The target is a polymerase nucleotidyl transferase domain-containing protein from Cyanophyceae, possibly a single domain of it: MGCSTAIRTIQDLQERRDELLAIFAKHGAHSVRIFGSVARGEATDKSDIDFLIDYDRNCTSAWFPGGLINDLESFLNSKVDITTVRGLSPLIAENVFQEAIEL

The starting design is an 84-residue minibinder: SPAAFLQEMIDELESFARTNARRAAPLREQVAIVRSIKDGPVGEADALLERLRAVLENNSDLFNKFLREFTIGFTRAAIEQMKQ

Predicted structure:
């Protein structure tokens, strides 16, 4: 991979939407949204990219979260975190839903 | 088989550890525990599962609720197969 621009904005992700959705779909994930610093417009080149997803509970790769994160981080050249609605702390869930942006 | 299932999990955890420096040490600890479950007697598997849970909970800043629950559920399913 040559030099690449760090992901900082929703537009950076939307420019790669089709490729990103294909990666999520490969791993059985869907309903992909962005939250956190990228969604708030506060991301730096050191920020993680926070995705909120749904997935098929019967999708059965061995440890699919690692494979998904590996593929996303390789593609985006940025650190990625994955969260589901059920994995959200109740203390932050409303704020996440308010800021979340559909990919 | 449960052993093949757990070996796949080990391989994915190791791959993640190689590409993710901030999580590498506790990922390798998870690998060691899962390998002990795979290779060891089934009678020790439940205690090892609780050790795996402890590693994940002690590193909750690195493994959010989704990752922890998936890891435990996957491992528990393999242990249940070993007991059949």
């Amino acid at each position: 991979m040559g030099c690449s621009t760090a992901i900082r904005t929703i537009q950076d992700l939307q420019e790669r939407r089709d490729e990103l959705l294909a990666i999520f779909a490969k791993h059985g994930a869907h309903s992909v949204r962005i939250f956190g610093s990228v969604a708030r417009g506060e991301a730096t080149d050191k920020s993680d990219i926070d995705f909120l997803i749904d997935y098929d509970r019967n999708c059965t790769s061995a440890w699919f979260p690692g494979g998904l994160i590996n593929d996303l981080e390789s593609f985006l050249n940025s650190k990625v975190d994955i969260t589901t609605v059920r994995g959200l702390s109740p203390l932050i869930a409303e704020n996440v839903f308010q800021e979340a942006i559909e990919l | 088989s449960p052993a093949a299932f757990l070996q796949e999990m080990i391989d994915e955890l190791e791959s993640f550890a190689r590409t993710n420096a901030r999580r590498a040490a506790p990922l390798r600890e998870q690998v060691a525990i899962v390998r002990s479950i795979k290779d060891g007697p089934v009678g020790e598997a439940d205690a090892l599962l609780e050790r795996l849970r402890a590693v994940l909970e002690n590193n909750s800043d690195l493994f959010n609720k989704f990752l922890r629950e998936f890891t435990i559920g996957f491992t528990r399913a393999a242990i249940e197969q070993m007991k059949q």

The site centres on a target loop running from Ser61 through Ala62 and Trp63 to Phe64, followed by a helix bearing Pro65, Asn70 and Glu73. Target Tyr55 and a strand from Asp81 to Thr84 lie alongside. The binder meets this surface mainly with helices 1 and 4. All structures and binding effects here are predicted, and none is measured.

## Variant 1: F66T

Binder Phe66, in helix 4, rests against target Tyr55, Phe64, Pro65, Ile82 and Thr84. With F66T, predicted engagement intensifies, and this variant becomes the running best. Thr66 still touches target Pro65 and Ile82 and hydrogen-bonds to the Ile82 backbone, while helix 1 gains contact with target Ala62. A small hydroxyl side chain may suit the exposed strand backbone better than a ring.

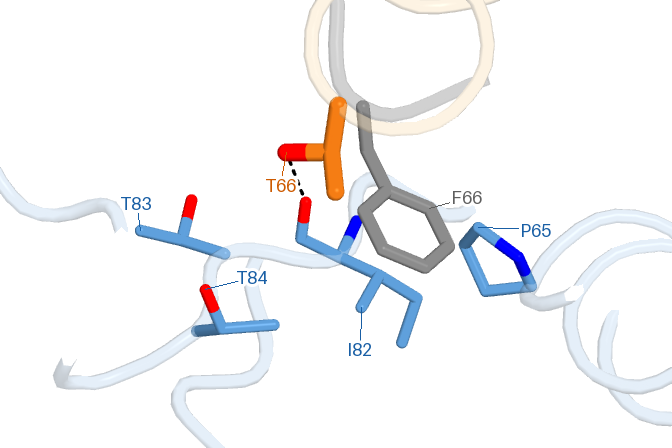
F66T by target Pro65, Ile82 and Thr84, with the old binder laid onto the new pose (old side chain gray, new orange, target residues blue). In every panel, a dashed line is a polar contact in that particular model; the text counts only contacts that most of the models share.

## Variant 2: R23K and F70M

In the running best, Arg23 of helix 2 pairs with target Glu73, and Phe70 of helix 4 sits among target Tyr55, Phe64, Pro65 and Thr84. The computed verdict on R23K with F70M is strongly destabilizing for binding. No reliable pose emerges, and this variant alone cannot divide the blame. The pair is dropped.

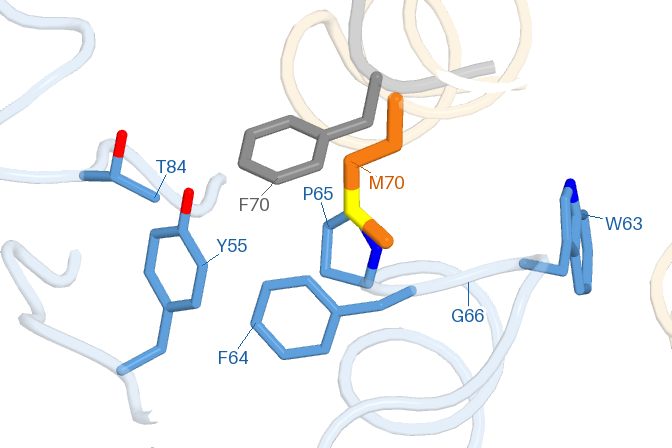
F70M laid onto the earlier pose, near target Tyr55, Phe64, Pro65 and Thr84.

## Variant 3: F70K

F70K alone replaces the binder ring lying against target Tyr55, Phe64, Pro65 and Thr84. Interaction is expected to be heavily disfavoured, so Phe70 stays. The binder cannot be placed with confidence, plausibly because a flexible, charged chain suits this largely nonpolar patch poorly.

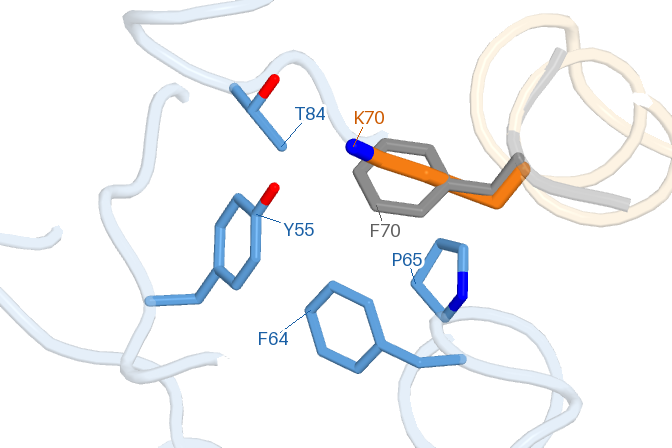
F70K laid onto the earlier pose, near target Tyr55, Phe64, Pro65 and Thr84.

## Variant 4: T66V

Binder Thr66 touches target Pro65 and Ile82 and bonds to the latter's backbone. The T66V form is predicted to perform worse than the running best and is set aside. Val66 only grazes target Pro65 and the strand. Valine has nearly threonine's shape but no hydroxyl, which suggests that the hydrogen bond matters.

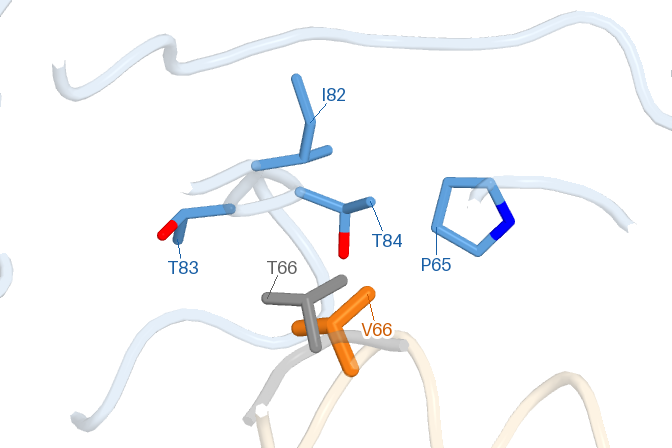
T66V beside target Pro65, Ile82, Thr83 and Thr84.

## Variant 5: L13M

Binder Leu13, in helix 1, lies against target Trp63. Modelled engagement strengthens with L13M, which is carried forward. Met13 touches the same residue, and binder Glu12 gains a hydrogen bond to the target loop's backbone as binder Glu8 loses one. Unbranched methionine may fit the indole ring more easily.

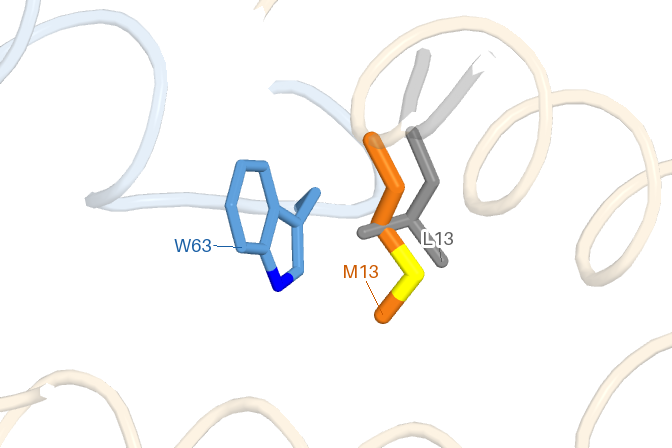
L13M beside target Trp63.

## Variant 6: M9G and M13E

In helix 1, Met9 contacts target Ala62 and Trp63, and Met13 also meets Trp63. Together, M9G and M13E are predicted to destabilize binding severely, and both methionines stay. No dependable pose is found. Glycine removes packing and can weaken a helix, while glutamate brings charge to an aromatic surface, so either could be responsible.

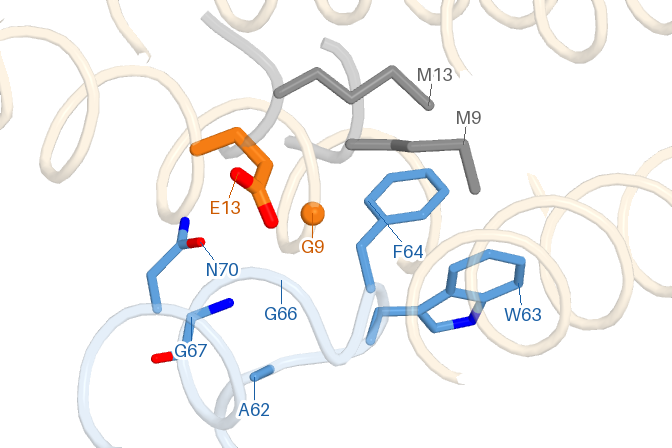
M9G and M13E near target Ala62, Trp63, Phe64 and Asn70.

## Variant 7: F70Y

F70Y adds a hydroxyl to the binder ring that meets target Tyr55, Phe64, Pro65 and Thr84. Computed interaction is strongly disfavoured, and the substitution is dropped. There is no trustworthy pose to inspect, but the patch may lack room or a partner for the hydroxyl.

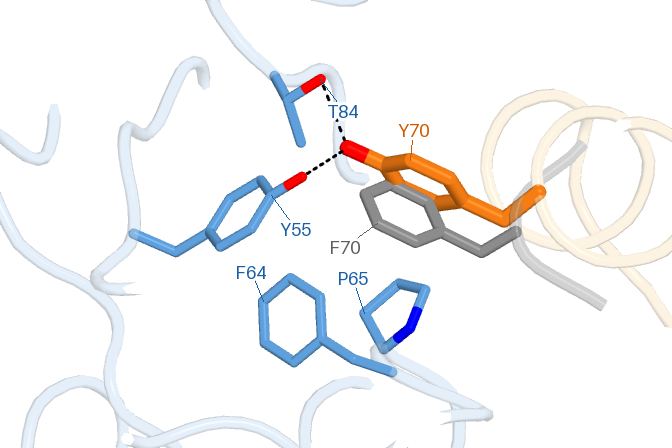
F70Y among target Tyr55, Phe64, Pro65 and Thr84.

## Variant 8: T71I

Binder Thr71, in helix 4, touches and hydrogen-bonds to target Trp63. The T71I form performs far worse than the running best in prediction and is not kept. Its placement is uncertain. Isoleucine loses the hydroxyl, but the greater problem may be added bulk on a stiff side chain branched near the backbone.

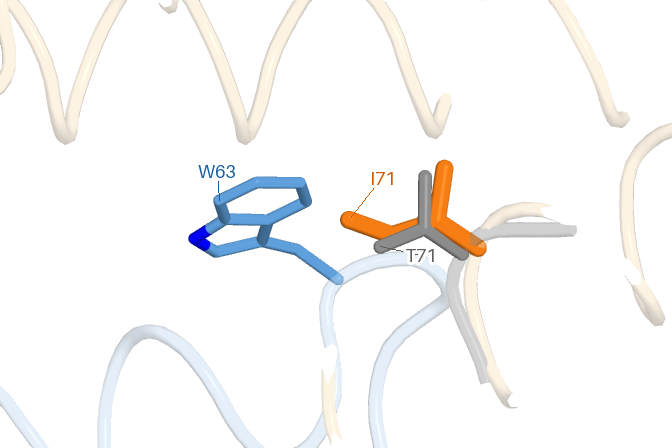
T71I beside target Trp63.

## Variant 9: R23K

R23K on its own changes the binder arginine that forms a salt bridge with target Glu73. Predicted engagement intensifies, giving a new running best. Lys23 only brushes Glu73, while binder Glu8 regains its bond to the backbone of target Ala62 and some other contacts lapse. These shifts do not clearly explain the gain, though the outcome points to F70M as the problem in variant 2.

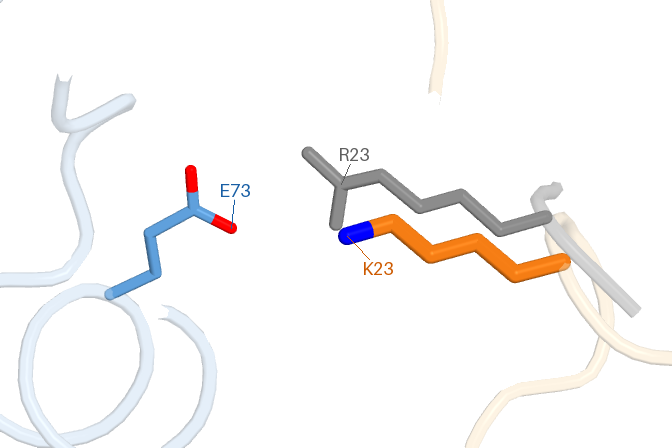
R23K beside target Glu73.

## Variant 10: F16V

Binder Phe16, in helix 1, leans on target Trp63 and Asn70. The modelled verdict on F16V is stabilizing for binding, and it is kept. Val16 reaches both residues, binder Thr71 recovers its hydrogen bond to Trp63, and binder Thr66 loses touch with target Pro65. The smaller side chain may let the helices settle more comfortably around the tryptophan.

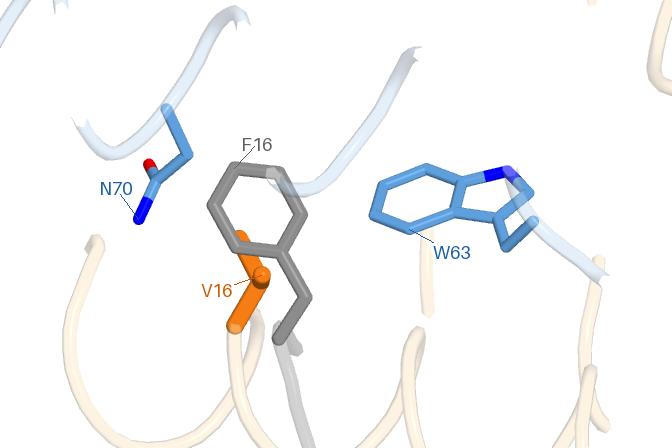
F16V beside target Trp63 and Asn70.

## Variant 11: N20L

Binder Asn20, in the loop after helix 1, hydrogen-bonds to target Asn70. Under N20L, interaction is expected to be sharply disfavoured, so Asn20 stays. No convincing pose appears. Leucine cannot make the side-chain hydrogen bond and may also suit the loop's shape less well.

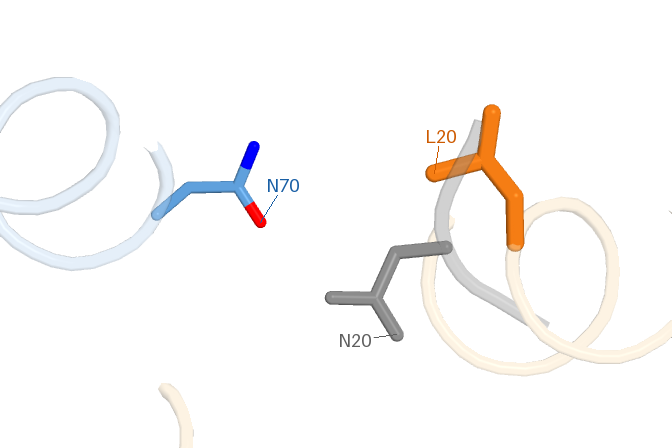
N20L laid onto the earlier pose, beside target Asn70.

## Variant 12: E8H

Binder Glu8, in helix 1, touches target Ala62 and bonds to its backbone. The E8H form is predicted to perform on a par with the running best and is not adopted. His8 scarcely reaches Ala62, but binder Glu12 now bonds to that backbone, perhaps compensating.

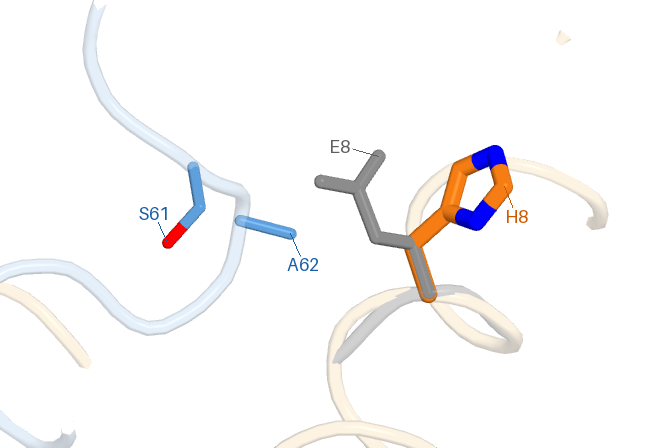
E8H beside target Ser61 and Ala62.

## Variant 13: F70L

F70L puts an aliphatic side chain where binder Phe70 meets target Tyr55, Phe64, Pro65 and Thr84. Computed engagement fades drastically, and Phe70 is retained. No reliable complex is obtained. Hydrophobicity alone seems insufficient without the ring's reach and flat face.

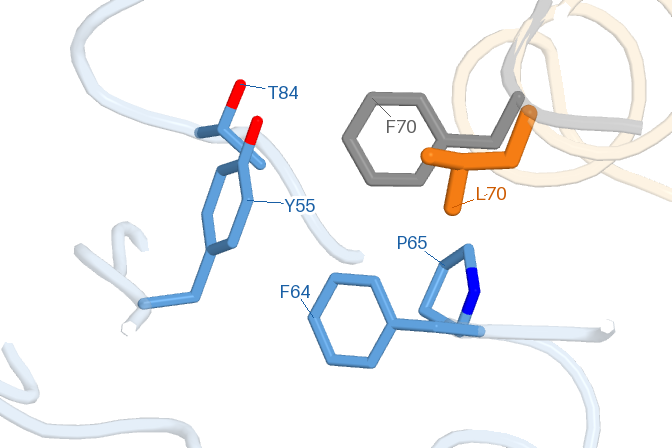
F70L laid onto the earlier pose, near target Tyr55, Phe64, Pro65 and Thr84.

## Variant 14: K23T

In the current running best, binder Lys23 forms a salt bridge with target Glu73. The predicted verdict on K23T is roughly neutral for binding, and Lys23 stays. Thr23 makes no consistent target contact, suggesting that the bridge contributes little, as is common for charge pairs exposed to water.

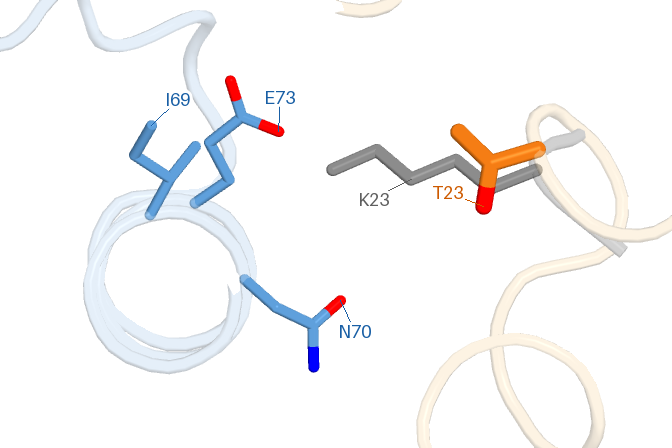
K23T near target Ile69, Asn70 and Glu73.

## Variant 15: N64Y

Binder Asn64, in the loop before helix 4, hydrogen-bonds to target Asp81. Under N64Y, modelled interaction is essentially unaffected, and the running best stands. Tyr64 touches target Asp48 and Asp81 and bonds to Asp48, but binder Arg22 comes close to target Lys79. Repulsion between these positive charges may offset the added contact.

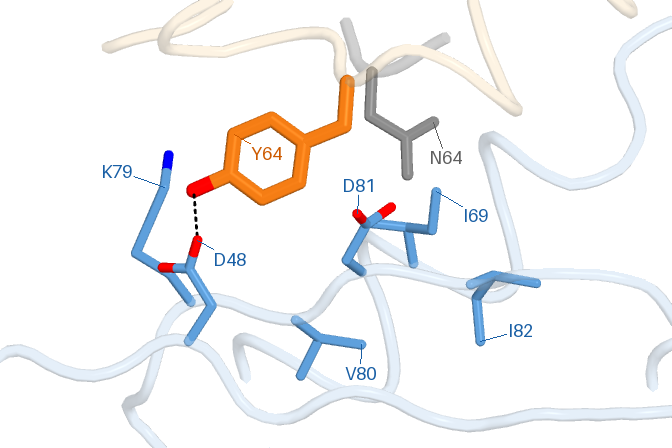
N64Y near target Asp48, Lys79 and Asp81.

## Variant 16: F70I

F70I places a branched side chain where the binder's ring contacts target Tyr55, Phe64, Pro65 and Thr84. This form is predicted to perform far worse than the running best and is discarded. Ile70 keeps only Pro65. Despite some new hydrogen bonds elsewhere, binder Val16 and Leu27 leave target Trp63, and binder Thr66 loses its bond to target Ile82. The ring probably helps seat the whole binder.

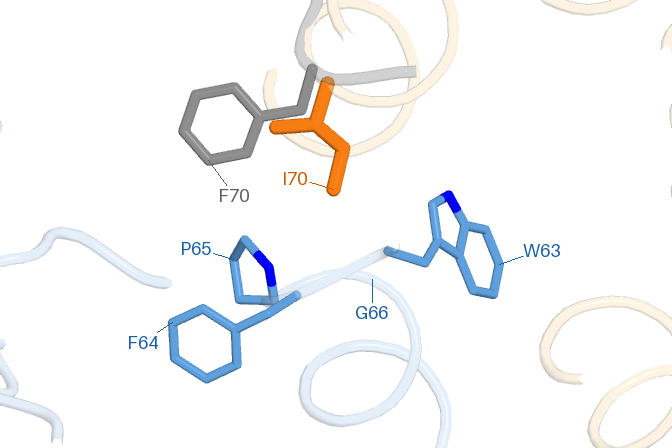
F70I near target Trp63, Phe64 and Pro65, with the old binder laid onto the new pose.

## Variant 17: T71M and F74N

In helix 4, Thr71 hydrogen-bonds to target Trp63, and Phe74 rests on target Arg57 and Ala62. With T71M and F74N, predicted engagement intensifies, and both are carried forward. Met71 lies against Trp63, while Asn74 only skims Ala62. Flexible methionine may replace the hydrogen bond with packing that isoleucine cannot achieve, but neither substitution can be credited alone.

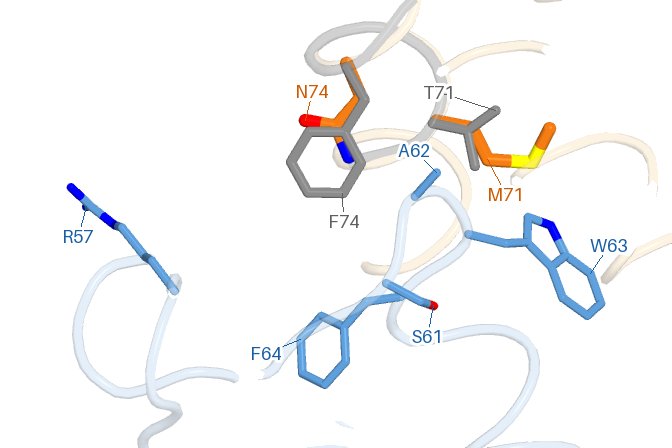
T71M and F74N near target Arg57, Ala62 and Trp63.

## Variant 18: E12M

Binder Glu12, in helix 1, touches target Trp63 and hydrogen-bonds to its backbone and to target Ser61. The computed verdict on E12M is destabilizing for binding, so Glu12 stays. Met12 touches both residues but bonds to neither, and packing apparently does not repay that loss.

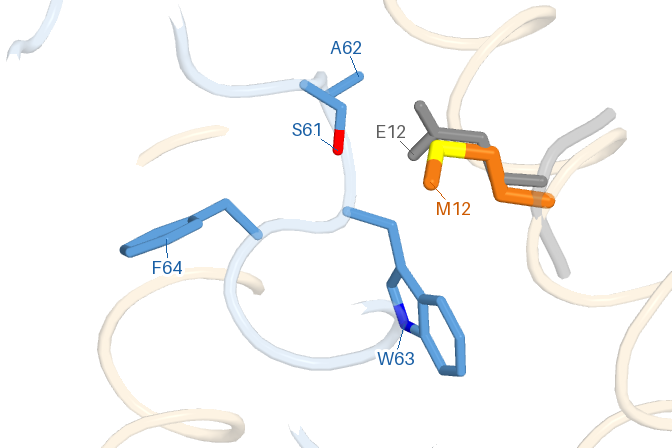
E12M beside target Ser61, Ala62, Trp63 and Phe64.

## Final design

The overall best is variant 17, which carries L13M, F16V, R23K, F66T, T71M and F74N. It is predicted to bind far better than the start, with a confidently modelled interface.

Its sequence is: SPAAFLQEMIDEMESVARTNARKAAPLREQVAIVRSIKDGPVGEADALLERLRAVLENNSDLFNKTLREFMIGNTRAAIEQMKQ

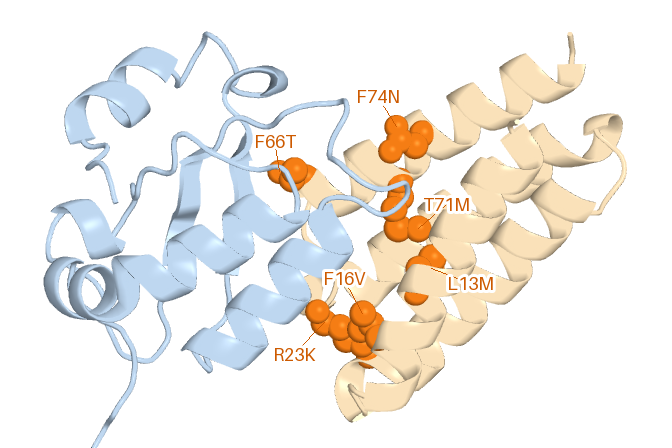
The final complex, with the target pale blue, the binder pale orange and side chains that differ from the start as orange spheres.

## What the target wants

The predictions favour phenylalanine at binder position 70, against target Tyr55, Phe64, Pro65 and Thr84. Around target Trp63 they favour flexible or compact nonpolar side chains: methionine at binder positions 9, 13 and 71 and valine at 16, although the evidence for Met9 and Met71 comes from paired substitutions.

At the borders of this core they favour hydrogen bonds, from binder Glu12 to target Ser61 and the Trp63 backbone, from binder Asn20 to target Asn70, and from binder Thr66 to the backbone of target Ile82. Binder positions 8, 23 and 64 appear more tolerant, though lysine is preferred to arginine at 23.

On the binder, the predictions argue against replacing Phe70, even with tyrosine or leucine, and against isoleucine at 71 or glycine at 9 combined with glutamate at 13. They also disfavour trading the hydrogen-bonding side chains at 12, 20 and 66 for nonpolar ones.